# Design review: a minibinder against a Lokiarchaeota PIN domain protein

The target is a PIN domain protein from Candidatus Lokiarchaeota.

Target sequence: MNYKYVLDSFAWVEYAIGSNMGEFVEFLLNNADCFTPTIVIAELSDKFHRENQLKDWMLLYKFIKNATQTIPLSDNLAFQSGQQKTKLRENQHTGEKKIGLADAIIYQTSLNQEAKLVSGDDHFRNIKNVLYLKNMAKIKQEMKKIKEFKLRNNH

Starting binder: MASFERRMDRLYDLAEDLLEVVRDQGVSSDFIEDGADLLSDFLGEFRIYRRRRRAASSSSASSSDEFQYQLMLRLIRVLIYRLIRMMAR

Here is the predicted structure of the unmutated complex.
Amino acid sequence: MNYKYVLDSFAWVEYAIGSNMGEFVEFLLNNADCFTPTIVIAELSDKFHRENQLKDWMLLYKFIKNATQTIPLSDNLAFQSGQQKTKLRENQHTGEKKIGLADAIIYQTSLNQEAKLVSGDDHFRNIKNVLYLKNMAKIKQEMKKIKEFKLRNNH
Amino acid sequence: MASFERRMDRLYDLAEDLLEVVRDQGVSSDFIEDGADLLSDFLGEFRIYRRRRRAASSSSASSSDEFQYQLMLRLIRVLIYRLIRMMAR
């Protein structure tokens, strides 16, 4: 059994550009079970089309489908997401940009998959089920956990 | 530069050797077949970019070309690793 992670648009962009945070995403792709909500695919599709990078998107899209399990917006997930958005907004500080429905769908996906959400979006920096990419101490701790797990299981 | 190019050439050769092994042993599952097909597609694209970079050595590659080249390298090395893991099971 491997650790499980949901990758959002922030995580995928960091991987695609090869940043330091993207190197951690690559580590997860190599060492854990990764999931991609289809709404994240829609966000990435929009971003790459707006930036006139369609060839890069076609390569990345094929890779996402091979390297992760894609999770569709099911009826049950859609039903759960409104309440999840309300919960997430109740914990926001005054003046913060309001968490949108897409973020709520992505977060609820991570709960339903029993996976941590991997993101660098500031909306998520203080949420328990989120592995926040900008917190380097947490990232290093997570890498150590995964490496130790794989050593104990001869993988 | 030369070290980077040598590592890229070795990665390409390893990936081609891996695909040859997959083809010689036959496909044992749809996951291995899909992974090998995708790796083959990416190697084809990578070979095209490698040829263009060598042909255009007197002029710098555009930032768009370099981005795509580096993206393809990142994707290829993960695909190689994943395919090896699937075959070893």

Every structure and binding effect described here is a computed estimate, presumably sensible but never measured.

## Helix 2 and the central hydrophobic patch

Step 1 makes Gly35Ser/Asp41Glu in binder helix 2, where Gly35 grazes target Asn66 and Asp41 has no lasting partner. The result ranks better than the start and becomes the reference, the design that subsequent changes build on. Ser35 hydrogen-bonds to target Asn66 and Glu41 forms a salt bridge with target Lys62. Either may help secure this helix, although binder Arg82 and Arg85 lose hydrogen bonds to the target backbone.

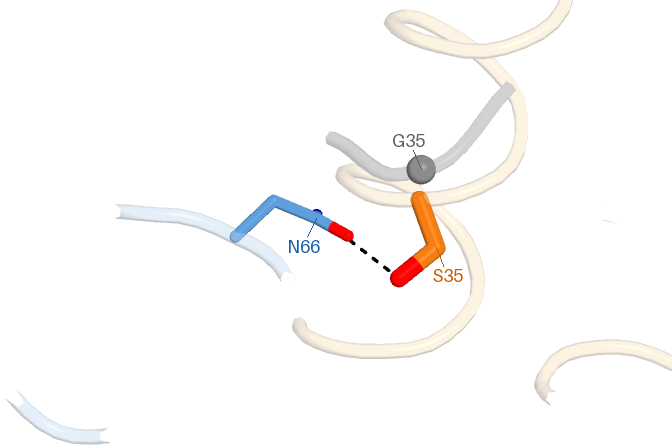
Gly35Ser beside target Asn66, with the old side chain in gray, the new one in orange and the target in blue. The close-ups each come from a single predicted structure, whose polar contacts are dashed; the text goes by what most predictions agree on, which may be fewer bonds.

Step 2, Ser35Asn/Leu75Trp, replaces that serine and a helix 3 leucine nestled among target Tyr15, Leu59, Leu60 and Phe63. Predicted affinity is far lower, and the binder cannot be placed reliably. Tryptophan may be too bulky for this hydrophobic patch, though Asn35 could also contribute.

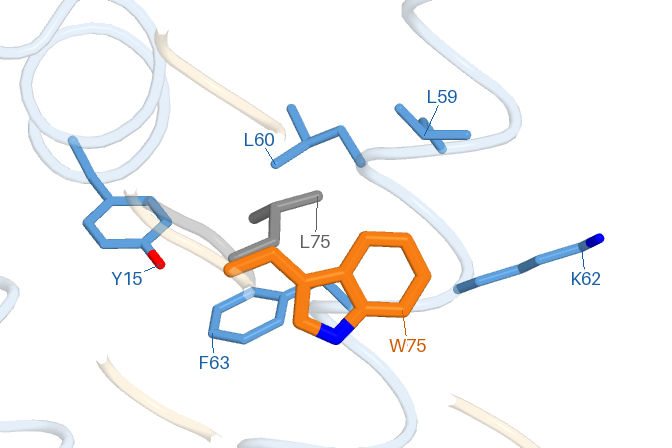
Leu75Trp among target Tyr15, Leu59, Leu60, Lys62 and Phe63.

## Along helix 3

Step 3 combines Phe42Val/Phe67Ala/Arg74Lys/Arg82Leu. Phe42 rests on target Leu59 and Phe63, and Phe67 on target Ala16, Ile17 and Asp56. Arg74 hydrogen-bonds to the target backbone at Tyr15 and Ala16, as Arg82 does at target Leu29. The variant scores far below the reference and yields no dependable complex. Shrinking two aromatic residues while removing two guanidinium groups probably costs both packing and hydrogen bonds, in unknown proportions.

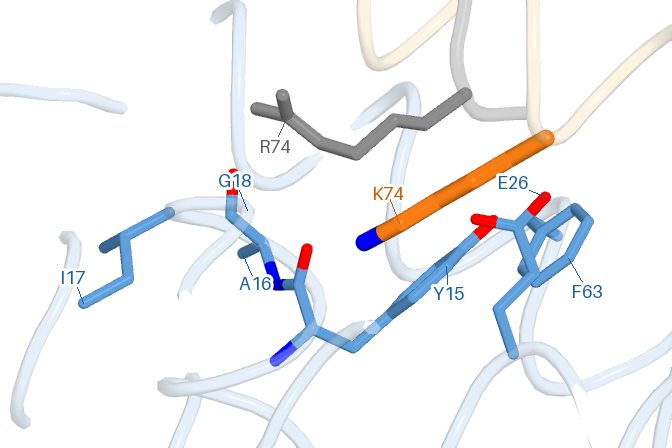
Arg74Lys, overlaid on the earlier design's pose, near target Tyr15, Ala16 and Gly18.

Step 4 is Arg50Leu/Ala61Leu/Gln68Tyr/Arg85Glu. Arg50 and Ala61 make no regular contact, Gln68 brushes target Lys55 and Asp56, and Arg85 lies near the similarly charged target Lys150. This is a better predicted binder, and all four changes carry forward. Tyr68 lies against target Lys55, Asp56 and Leu59, while Glu85 only skims target Lys150. Binder Tyr81 also gains a hydrogen bond to target Asn31. Added packing and relieved repulsion are both plausible causes.

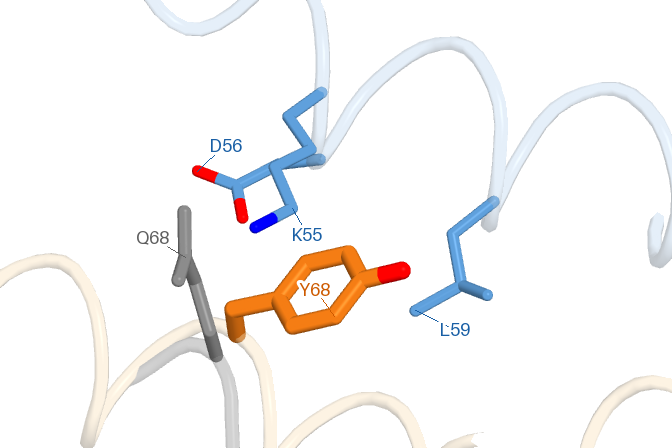
Gln68Tyr with target Lys55, Asp56 and Leu59.

Step 5 tries Phe31Trp/Ser35Asp/Tyr68Arg/Leu75Ile. Phe31 grazes target Asn66, Ser35 bonds to it, and Tyr68 and Leu75 both touch target Leu59 and its neighbours. The design ranks worse. Asp35 keeps the hydrogen bond and Arg68 adds a salt bridge to target Asp56, but Trp31 finds no partner and Ile75 retains only target Phe63. The likeliest explanation is that β-branched isoleucine fits the patch less well.

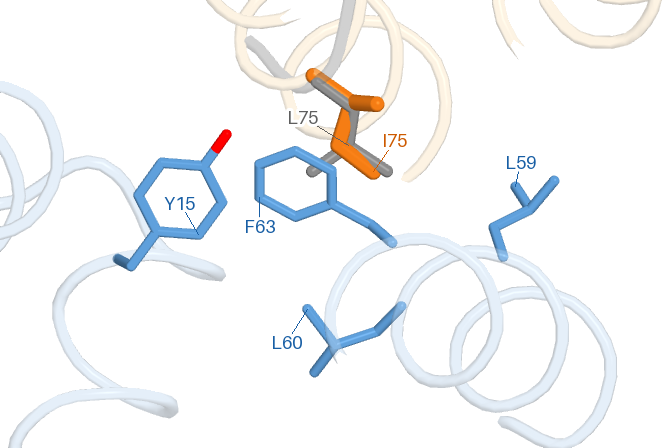
Leu75Ile among target Tyr15, Leu59, Leu60 and Phe63.

Step 6 brings Phe31Tyr/Leu38Asp/Tyr68Leu/Arg74Lys. Besides the marginal Phe31, it alters Leu38, which leans on target Lys62 and Asn66, the Tyr68 ring over target Lys55, and the backbone-binding Arg74. It is predicted to bind far more weakly, with no trustworthy placement. Aspartate may be costly to bury where leucine sat, and lysine cannot match arginine's spread of hydrogen-bond donors, but neither change is tested alone.

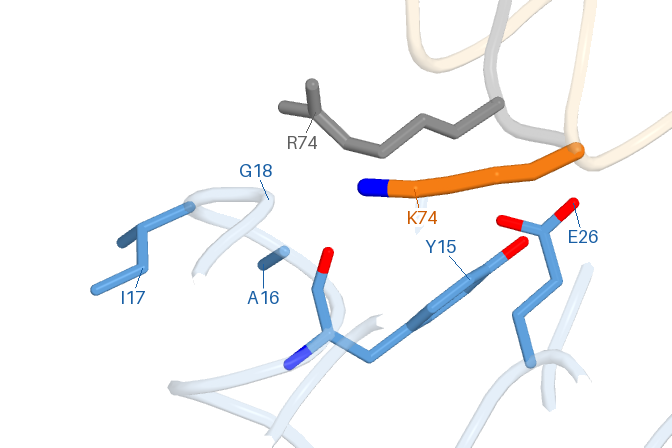
Arg74Lys, superimposed on the earlier design's pose, with target Tyr15, Ala16, Gly18 and Glu26.

## The polar rim

Step 7 introduces Leu11Thr/Phe31Asp/Asp34Ser/Tyr81His. Leu11 has no stable contact, Phe31 and Asp34 just reach target Asn66, and Tyr81 rests on target Asn30 while bonding to target Asn31. Predicted affinity is about unchanged, so the reference stays. Ser34 gains a hydrogen bond to target Asn66, while His81 keeps its packing but loses its bond. These effects may offset each other.

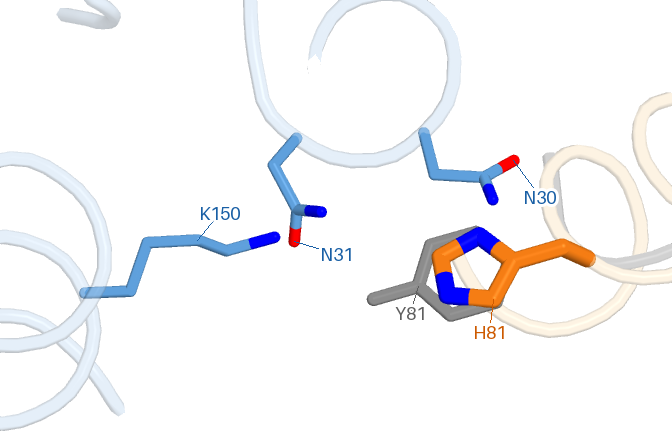
Tyr81His near target Asn30, Asn31 and Lys150.

Step 8, Phe31Val/Glu41Asn/Leu75Phe/Tyr81Asn, revisits Phe31 and Tyr81 along with the partner of target Lys62 and the leucine in the central patch. It ranks roughly level with the reference and is not kept. Phe75 preserves leucine's contacts and Asn81 hydrogen-bonds to target Asn30, while the salt bridge disappears and binder Leu79 leaves target Phe63. The patch apparently accepts a phenyl ring, and the salt bridge seems dispensable here.

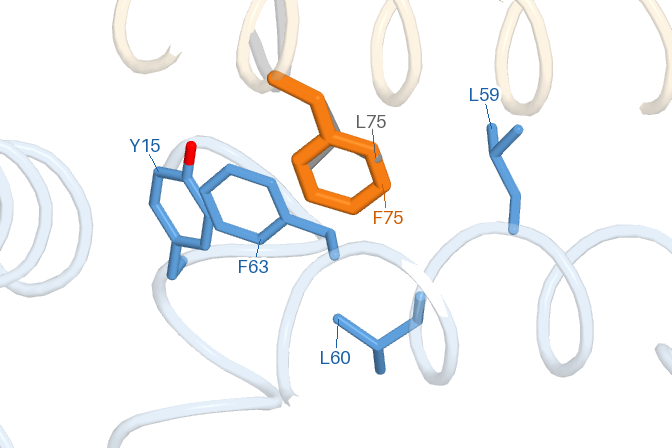
Leu75Phe among target Tyr15, Leu59, Leu60 and Phe63.

Step 9 pairs Phe31Asp/Ser40Ala, at one residue that brushes target Asn66 and one with no consistent contact. The variant is a far poorer predicted binder and has no reliable pose. The contacts do not explain this, especially as Asp31 is tolerated in step 7.

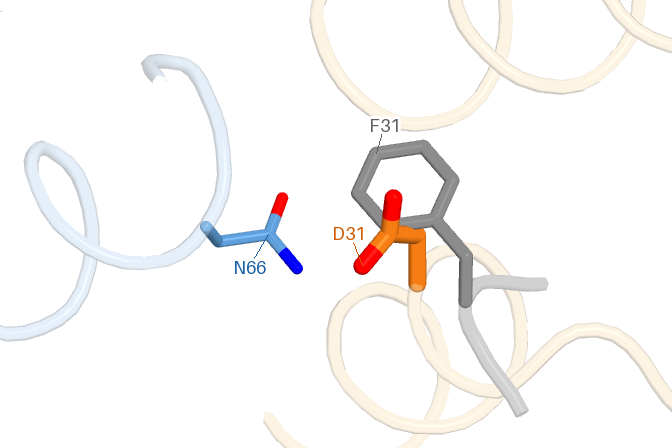
Phe31Asp, laid onto the earlier design's pose, beside target Asn66.

## The interface flanks and the supporting scaffold

Step 10 makes Leu14Glu/Arg47Lys/Met72Leu/Ile84Arg. Of the old residues, only Met72 consistently touches the target, at Leu59. The design scores above the reference and replaces it. Leu72 keeps that contact, the other three still make none, and binder Tyr68 loses its packing against target Asp56. The contacts offer no clear cause, though the less flexible leucine or a more polar surface might help.

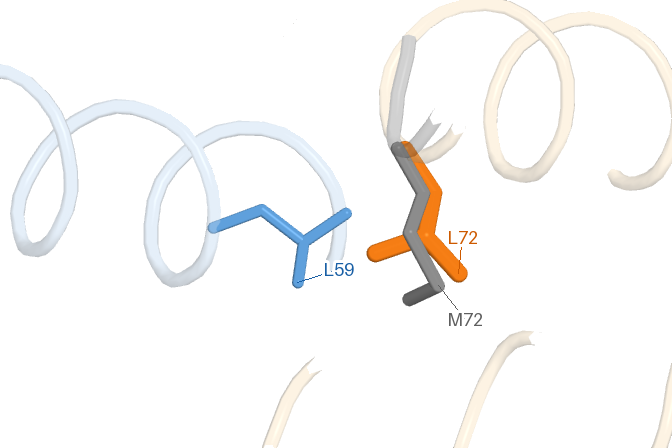
Met72Leu beside target Leu59.

Step 11 tests Leu38Asp/Leu72Trp/Tyr81Asn/Arg82Tyr. Leu38 sits against target Lys62 and Asn66, and Leu72 against target Leu59. In this reference, Tyr81 hydrogen-bonds to target Asn31 and Lys150, and Arg82 to the target backbone at Leu29 and Ala67. The variant ranks far worse, and its position on the target is uncertain. Leu38Asp is a suspect because it also appears in step 6, but either new aromatic could crowd the interface. Asn81, tolerated in step 8, seems less likely to be responsible.

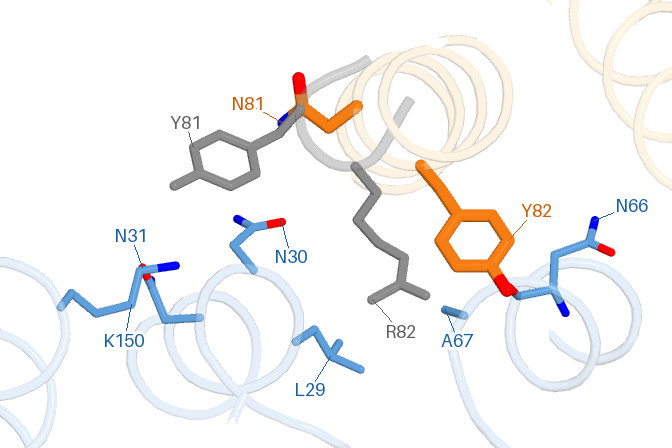
Tyr81Asn/Arg82Tyr with target Leu29, Asn30, Asn31, Ala67 and Lys150.

Step 12, Asp13Gly/Ser62Thr/Tyr81His/Arg82Gln, alters the same hydrogen-bonding pair and two binder residues without regular contacts. It scores about even with the reference, which is retained. His81 bonds to the backbone of target Asn30, and Gln82 reproduces arginine's backbone bonds. Position 82 therefore appears to value a hydrogen-bond donor more than a charge.

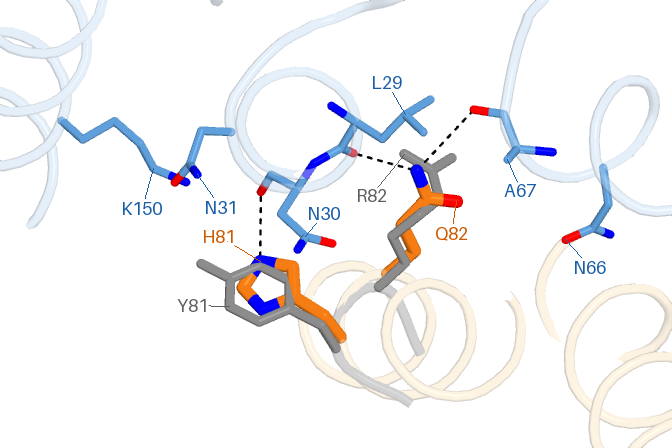
Tyr81His/Arg82Gln with target Leu29, Asn30, Asn31, Ala67 and Lys150.

Step 13 is Phe31Met/Ser35His/Glu41Arg/Leu79Glu. Phe31 and Ser35 meet target Asn66, Glu41 pairs with target Lys62, and Leu79 covers target Phe63. Predicted affinity is much lower. Met31 has no partner, His35 loses the hydrogen bond, Arg41 puts a positive charge beside target Lys62, and Glu79 hardly reaches target Phe63. Repulsion and a carboxylate next to the hydrophobic patch probably outweigh a new salt bridge from binder Glu85 to target Lys150.

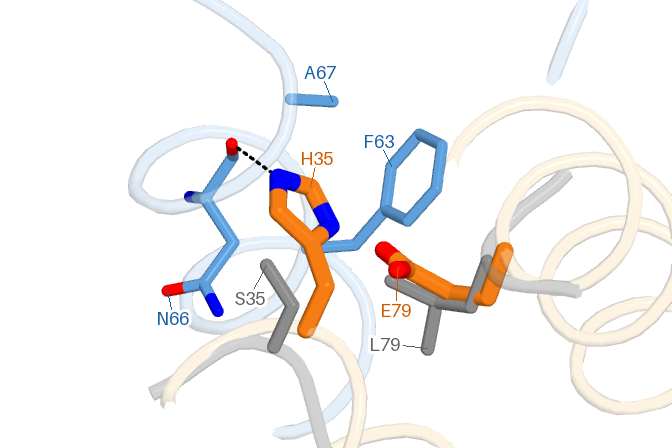
Ser35His/Leu79Glu near target Phe63, Asn66 and Ala67.

Step 14 places Met8Ala/Ser64Pro in helices 1 and 3, where neither old residue holds a target contact. The design is predicted to bind more weakly. The new residues make no contact either, yet binder Ser35 and Leu38 lose their partners and binder Tyr12 meets target Leu59, Lys62 and Phe63. Altered internal packing or helix geometry may have shifted how the binder sits.

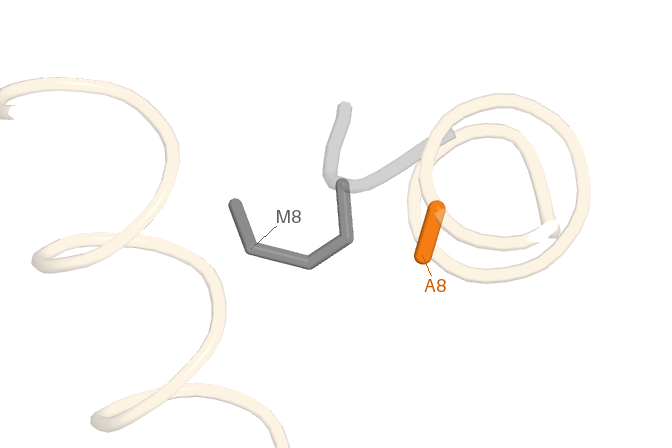
Met8Ala, with the old binder laid onto the new pose and no target residue close enough to draw.

Step 15 makes the conservative pair Ser59Thr/Asp65Glu, at binder loop and helix 3 positions with no persistent target partner. The ranking is essentially unchanged, and the reference stands. Binder Tyr68 regains target Asp56, but neither new residue engages the target, which probably explains the lack of effect.

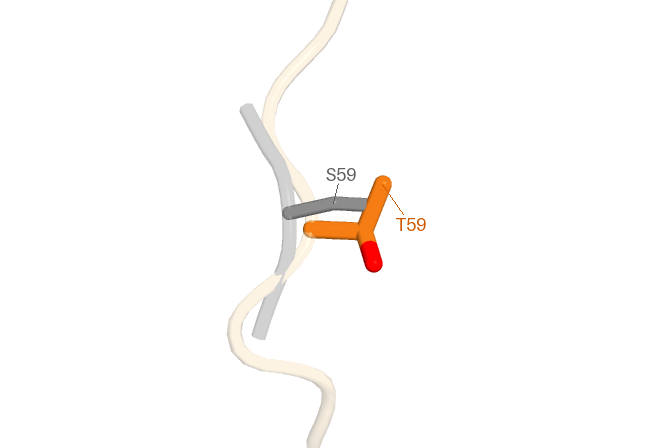
Ser59Thr, with no target residue near enough to show.

## The interface as a whole

The best design comes from step 10 and ranks far better than the start. It carries the changes of steps 1, 4 and 10: Leu14Glu/Gly35Ser/Asp41Glu/Arg47Lys/Arg50Leu/Ala61Leu/Gln68Tyr/Met72Leu/Ile84Arg/Arg85Glu.

Final binder: MASFERRMDRLYDEAEDLLEVVRDQGVSSDFIEDSADLLSEFLGEFKIYLRRRRAASSSSLSSSDEFYYQLLLRLIRVLIYRLREMMAR

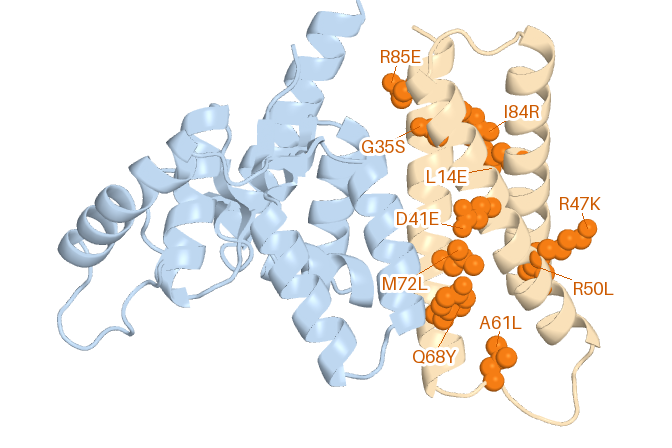
The final complex, with the target in pale blue, the binder in pale orange and side chains that differ from the start as orange spheres.

The predictions favor a hydrophobic helix 3 face over target Tyr15, Ala16, Leu59, Leu60 and Phe63. Binder position 75 is its centre and takes leucine or phenylalanine, surrounded by Phe67, Tyr68, Leu71, Leu72, Val78 and Leu79, with Leu38 and Phe42 adding cover from helix 2.

Around that face, they favor Arg74 against the target backbone, Arg77 opposite target Glu26, and hydrogen-bonding side chains at 81 and 82. Serine at 35 suits target Asn66, and glutamate at 41 suits target Lys62 without appearing essential.

Since changes come in groups, the warnings are inferences. Poorer predicted binders carry tryptophan or isoleucine at 75, acidic residues at 38 or 79, lysine at 74, arginine at 41, or small residues at 42 and 67. Even changes away from the interface can lower predicted affinity, so the scaffold also needs care.